The target is a MoaD/ThiS family protein from a Candidatus Bathyarchaeota archaeon.

Target sequence: MSVTVKFVGSLRNLTGRGRITLKVDGEKALKEIIDMIIKDFPKTNVLLDPELKNPKPNTLIIVNEKEISVLNGLETIIKDGDEIVFVPVSHGG

Starting nanobody, numbered sequentially along the chain: QVQLVESGGGLVQAGGSLRLSCAASGITFRIDIMAWYRQDPGKQRALVARILRLGSTAYDDSVKGRFTISRDNAKNTVHLQMNSLKPEDTAVYYCNALFVDIDEEYWGQGTQVTVSS

Computed backbone of the complex, before any changes:
């Protein structure tokens, strides 16, 4: 299956490009997709809290225009043709 | 050229309500995220509320239950309904729009909200 991944703003620096395409065998949980990204682009490890394996609170993850908090979080199943977007959250007060 | 124009700010007594509106013009790409930020003197802008294109929202803890963000995708507008206003809500409020496909972020000029005790 093929999955599109986009990195917005400063997150583009983690891969050197704003967009990558992953070829994946079968459907995977989002966490597994992120692990695959980290293997190819080790700087992307900052997208997860290493001790808790959770998304960093300063990064928004959107799957097919829905934030993962309204899906299954990191356990959201990623399917053929899905779009994953990583967005830095503007610093709050 | 993309422009964001805020309206609806002003002076209101504590406990009152305001509805902020932001109209986006010059739109040739979808707006993925629309948001309201506030800025206090000498501080960085802080997120108040954001809304994704399909309606997912998030709020700063200080405004949960009092403020409601909404958007109209056909009109490219975003609104902030501000209820039960407190003096600490006094700030300049900015409309913000993020376009993922072109990696662009735009800001309005801001609208003053002043809540008197």
């Amino acid at each position: 299956m093929s999955v599109t991944v986009k990195f917005v703003g400063s997150l583009r620096n983690l891969t050197g490009r704003g967009r990558i395409t992953l070829k994946v065998d079968g459907e995977k949980a989002l966490k597994e997709i992120i692990d695959m990204i980290i293997k190819d682009f080790p700087k992307t490890n900052v997208l997860l809290d290493p001790e808790l394996k959770n998304p960093k609170p300063n990064t928004l993850i959107i799957v097919n225009e829905k934030e993962i908090s309204v899906l299954n979080g990191l356990e959201t199943i990623i399917k053929d043709g899905d779009e994953i977007v990583f967005v830095p959250v503007s610093h709050g007060g | 050229q993309v422009q964001l124009v805020e309206s609806g700010g002003g002076l209101v007594q504590a406990g009152g309500s305001l509805r902020l509106s932001c109209a986006a013009s010059g739109i040739t790409f979808r707006i993925d995220i629309m948001a309201w930020y506030r800025q206090d003197p000498g501080k960085q802008r802080a997120l108040v509320a954001r809304i994704l294109r399909l309606g997912s929202t998030a709020y700063d803890d200080s405004v949960k239950g009092r403020f409601t963000i909404s958007r109209d995708n056909a009109k490219n507008t975003v609104h902030l309904q501000m209820n039960s206003l407190k003096p600490e809500d006094t700030a300049v409020y900015y409309c913000n729009a993020l376009f993922v496909d072109i990696d662009e972020e735009y800001w309005g000029q801001g609208t003053q909200v002043t809540v008197s005790s």

All structures here are predicted, and each verdict on binding is computed from the modelled interface rather than measured.

Q: Binder D103, in CDR3, rests against target V8, hydrogen-bonds to the G9 backbone and forms a salt bridge with R12. How does D103E compare with the template, the best design so far?

A: It is predicted to be neutral, so the template stays. E103 keeps a backbone hydrogen bond with target G9, touches F7, R12 and G18, and moves its salt bridge to R19. Other contacts come and go, and the gains and losses seem to cancel.

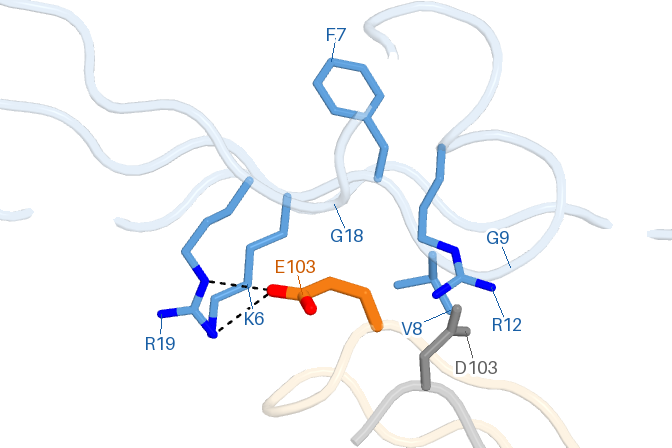
D103E near target G9, R12 and R19, with the old side chain gray, the new one orange and target residues blue. In every panel, a dashed line is a polar contact in that particular model; the text counts only contacts that most of the models share.

Q: Binder R50, in CDR2, lies against target L60 and forms a salt bridge with E67. What does R50W do?

A: Computed binding goes down, and the mutation is dropped. The mutant has no reliable pose to inspect, but tryptophan cannot form the salt bridge, which this template may need.

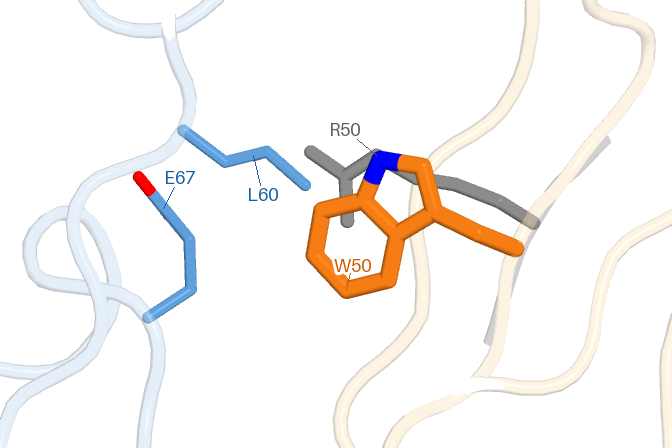
R50W beside target L60 and E67.

Q: Binder R30, in CDR1, forms salt bridges with target E65 and E83, while R50 contacts L60 and E67. What follows from R30S together with R50H?

A: The double mutant comes out behind in the prediction and is discarded. Its placement is uncertain. Removing two positive charges that face glutamates is a plausible cause, though neither mutation can be blamed individually.

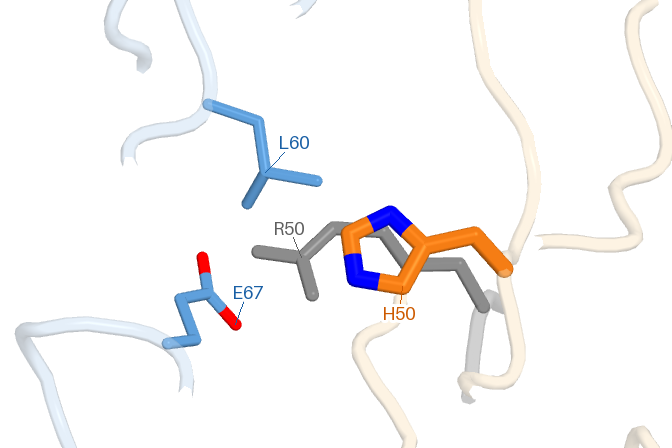
R50H beside target L60 and E67.

Q: What if binder R30, which bridges target E65 and E83, is mutated alone, as R30K?

A: Predicted affinity is higher, and K30 enters the template. The lysine only grazes target E65, and both salt bridges are gone, so the contacts do not explain the gain. It does preserve a positive charge near this acidic patch.

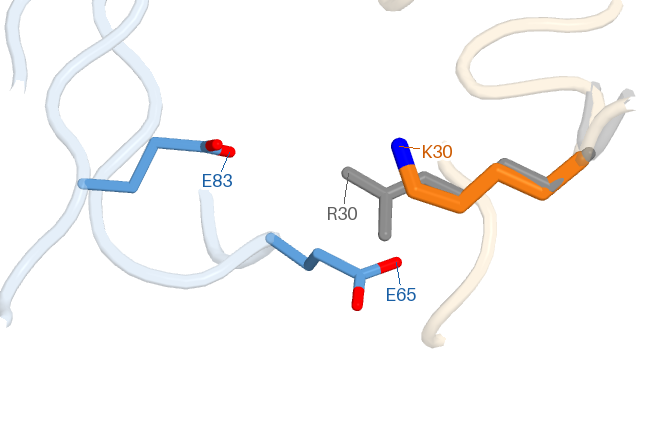
R30K with target E65 and E83.

Q: With K30 in place, binder R50 still touches target L60 and pairs with E67. How does R50W fare here?

A: It falls far behind in the prediction, and R50 stays. Again the model cannot place the binder with confidence. As before, the mutation removes an intact salt bridge to target E67, the likely cost.

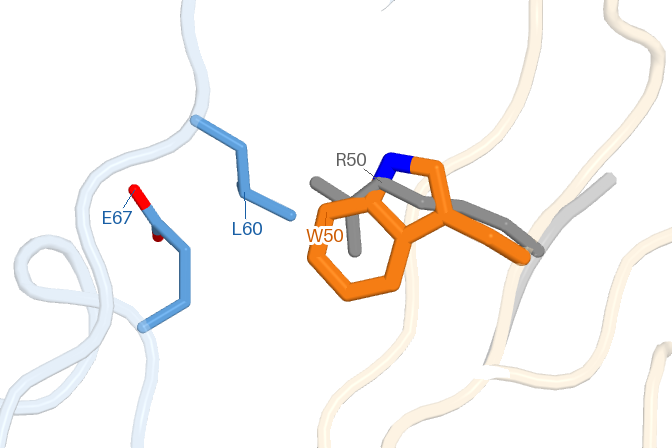
R50W near target L60 and E67.

Q: Binder K30 makes only faint contact with target E65. What is the effect of K30Y?

A: Computed binding drops sharply, so lysine is kept. No dependable pose emerges. A neutral aromatic ring offers the nearby glutamates no countercharge, suggesting that even a lightly touching residue can matter electrostatically.

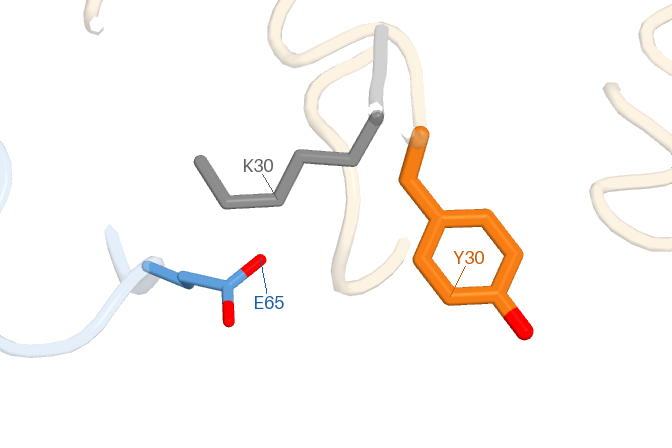
K30Y near target E65, with the mutant laid onto the earlier design's pose.

Q: Binder L54, in CDR2, sits against target E65 and K66. How does L54N compare?

A: It is predicted to be strongly deleterious and is rejected. The docking is too uncertain to give contacts. Glutamate and lysine have hydrocarbon stems beneath their charged tips, and leucine probably covers these better than polar asparagine can.

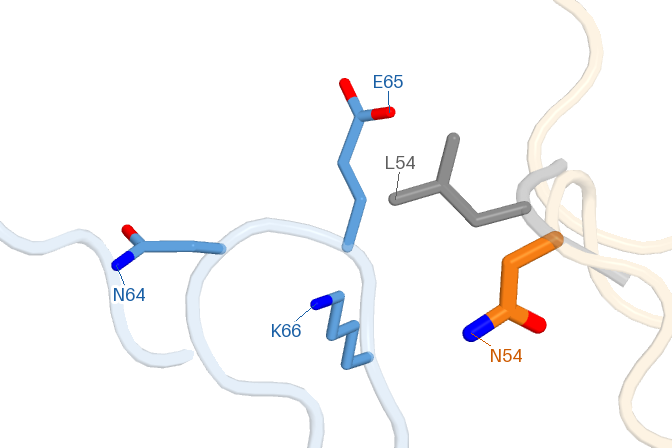
L54N with target N64, E65 and K66.

Q: Returning to binder K30, at the edge of target E65, what does K30N do?

A: Predicted affinity is much lower, and the template is unchanged. This mutant also lacks a trustworthy pose. Since small asparagine and bulky tyrosine both fare badly, the missing positive charge is a likelier explanation than size.

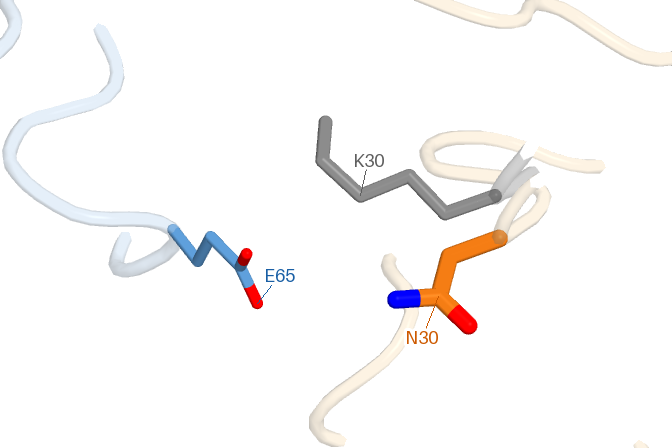
K30N beside target E65.

Q: Binder R50 continues to meet target L60 and form its salt bridge with E67. What happens with R50Y?

A: The mutant comes out behind in the prediction and is set aside. Y50 retains contact with target L60 but loses E67. The ring seems to suit the leucine without making up for the lost charge pair.

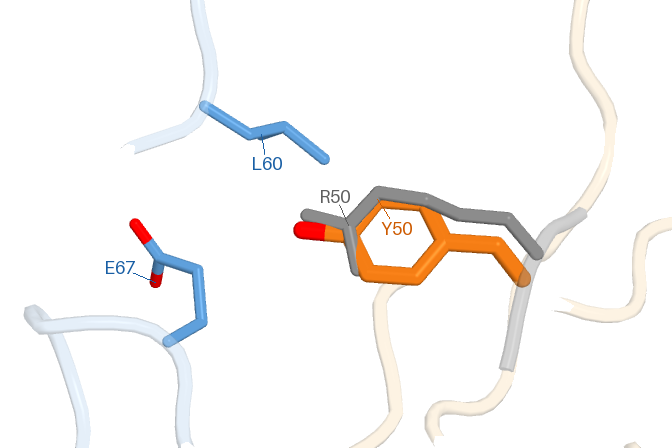
R50Y with target L60 and E67.

Q: Binder S56, in CDR2, just brushes target E67 and V70. What is the result of S56Q?

A: Computed binding goes up, and Q56 joins the template. Glutamine hydrogen-bonds to the backbone of target E67 and settles against E67 and V70. Its extra length probably carries a polar group across a gap that serine hardly spans.

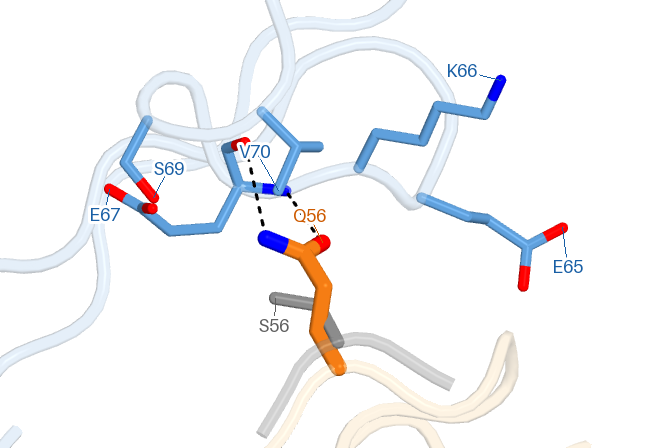
S56Q with target K66, E67, S69 and V70.

Q: In the template bearing K30 and Q56, binder D103 contacts target V8, the G9 backbone and R12. How does D103E do now?

A: This time it is predicted to be deleterious, and aspartate stays. E103 is left against target G18, without the hydrogen bond or any salt bridge. Binder I33 gains contact with target V87, apparently too little compensation.

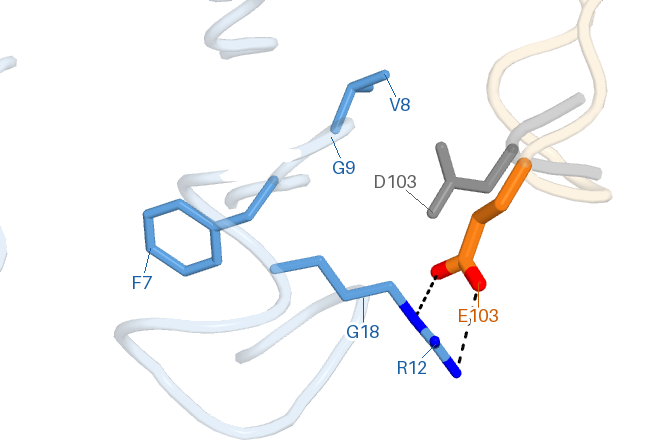
D103E among target V8, G9, R12 and G18.

Q: Binder V100, in CDR3, nestles against target V8 and V85. What does V100W bring?

A: Predicted affinity is lower, so valine remains. W100 touches more of the target, namely V8, I62, V85 and V87. However, binder L52 loses target I62 and binder D103 loses target V8, suggesting that the large ring displaces neighbouring contacts.

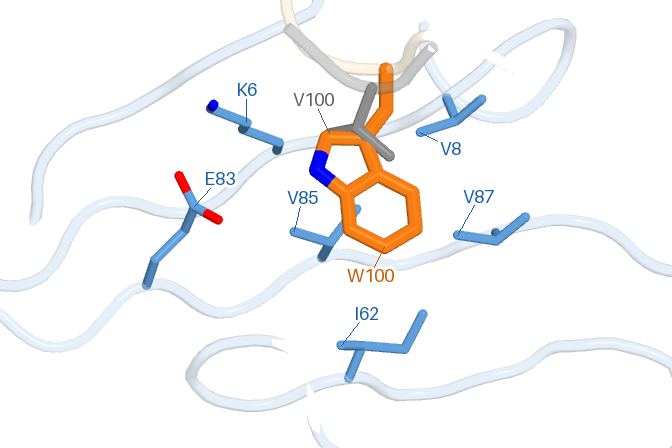
V100W with target V8, I62, V85 and V87.

Q: Since Q56 arrived, binder R50 lies against target L60 with no salt bridge to E67. What does R50W do in this setting?

A: It comes out ahead in the prediction, and W50 is carried forward. The ring covers target L60 and E67. Binder I33 gains target I62 and V87, and framework R45 gains a backbone hydrogen bond to target S90, although binder L54 loses target K66. With Q56 holding E67, tryptophan probably adds surface without the cost it carried earlier.

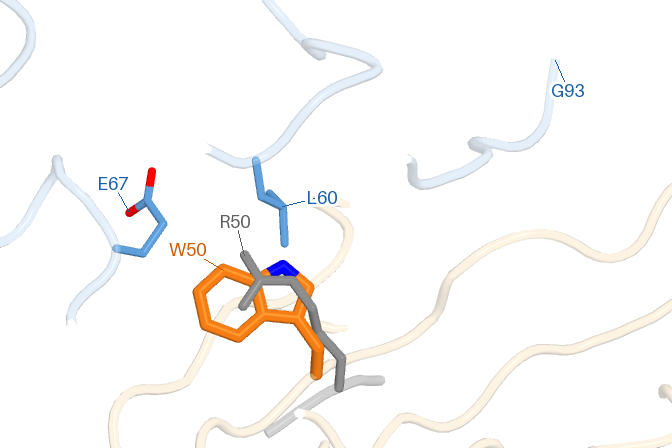
R50W alongside target L60 and E67.

Q: Binder I33, in CDR1, contacts target I62 and V87, while D103 engages V8, G9 and R12. How do I33L and D103E fare together?

A: The pair is predicted to be beneficial, and both enter the template. L33 only skims target L60 and I62. E103 lies against target K6 and G18 and shares a backbone hydrogen bond with G9. Binder E104 takes over the R12 salt bridge, and framework Q44 bonds to the target H91 backbone. Binder V100 trades target V8 for K6, while binder D101 loses its K6 salt bridge and L52 loses target I62. The rearrangement may explain the gain, but neither mutation can take sole credit.

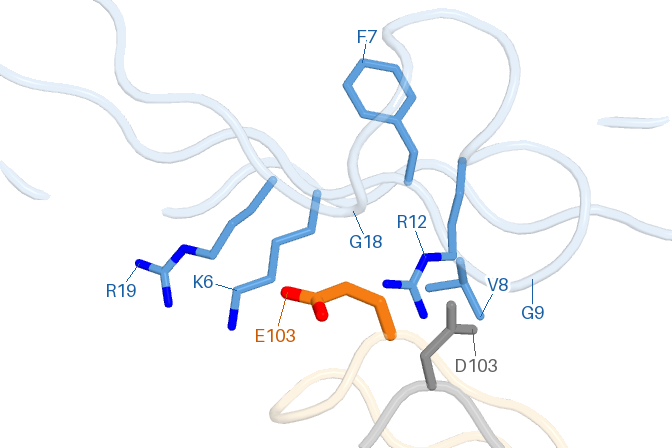
D103E with target K6, G9, R12 and G18.

Q: Binder L33 lightly touches target L60 and I62, and E105, in CDR3, grazes target V8 and P88. What comes of L33F with E105V?

A: Computed binding is about level, and neither mutation is kept. F33 rests on target L60 and V87, and V105 on V8. This added nonpolar contact may be offset by losing the bond from binder Q44 to target H91 and the contact of binder E103 with target K6.

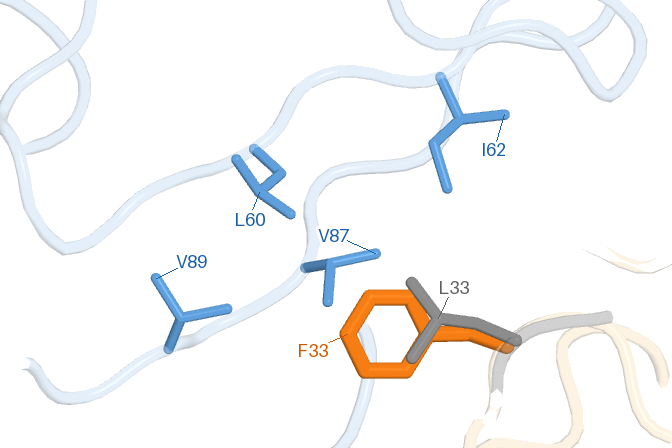
L33F with target L60, I62 and V87.

Q: Binder Q56 now hydrogen-bonds to both the backbone and side chain of target E67, and lies against V70. What about Q56V?

A: Predicted affinity is far lower, so glutamine stays. V56 scarcely reaches target V70, and its side chain cannot hydrogen-bond. Binder Q44 and A46 also lose target H91, and binder L54 loses target E65. As with serine, a short side chain seems unable to anchor this spot.

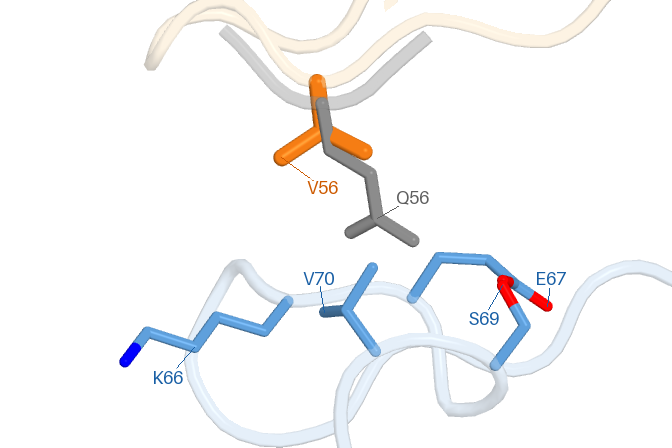
Q56V with target E67 and V70.

Q: Binder W50 covers target L60 and E67, and L98, in CDR3, touches target V8 and V87. What is the effect of W50F with L98F?

A: Computed binding falls steeply, and both mutations are dropped. F50 keeps only target L60, while F98 adds P88 to V8 and V87. Binder Q44 loses target H91 and binder E103 loses target K6. Either the smaller ring at 50 or the extra bulk at 98 could be responsible.

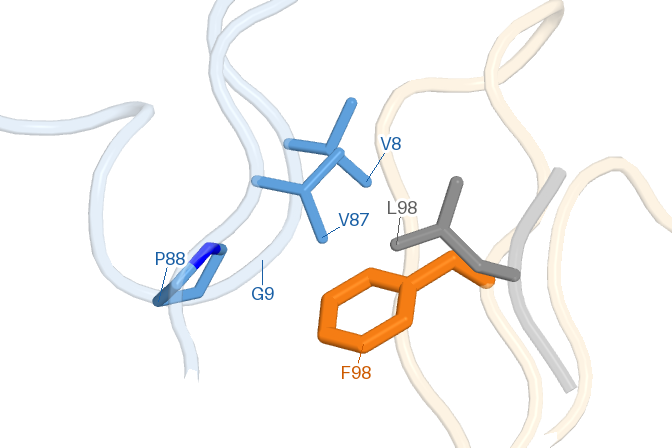
L98F with target V8, V87 and P88.

The best design overall carries R30K, I33L, R50W, S56Q and D103E. It comes out far ahead of the start in the prediction, with a confidently modelled interface.

Its sequence: QVQLVESGGGLVQAGGSLRLSCAASGITFKIDLMAWYRQDPGKQRALVAWILRLGQTAYDDSVKGRFTISRDNAKNTVHLQMNSLKPEDTAVYYCNALFVDIEEEYWGQGTQVTVSS

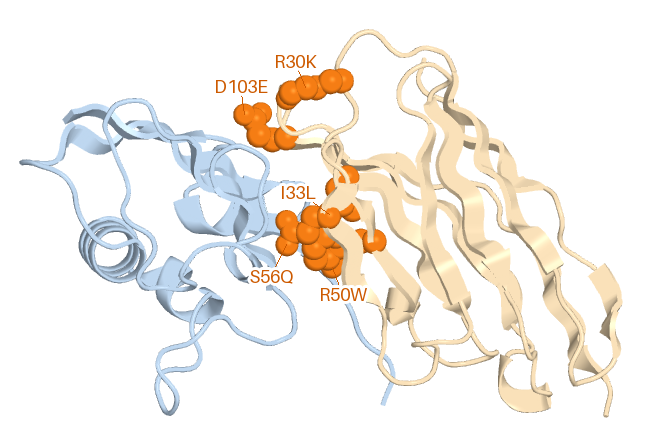
The whole final complex, with the target pale blue, the binder pale orange and the side chains that differ from the start as orange spheres.

Against this target, the predictions favor a CDR2 that grips the stretch from E65 to V70. That means a long hydrogen-bonding glutamine at binder position 56 for target E67, and a nonpolar leucine at 54, where binder R53 supplies a neighbouring salt bridge to target E65. Binder position 50 does best as tryptophan over target L60 and E67 once Q56 is present, and as arginine before that. Position 30 favors a positive charge, preferably lysine.

In CDR3, the favored design keeps modest aliphatic side chains, L98 and V100, on the target's V8, V85 and V87 patch. It also keeps a backbone hydrogen bond to target G9 and an acidic partner for R12, although E103 brings a predicted gain only in the mutant that also has L33. Framework residues 44 to 47 add contacts with target S90 and H91.

The predictions disfavor neutral residues at binder position 30, asparagine at 54, short side chains at 56, tryptophan at 100, and phenylalanine at 50 and 98 together. They also warn against assuming that more contacts mean a better design, or that a mutation behaves alike in every template.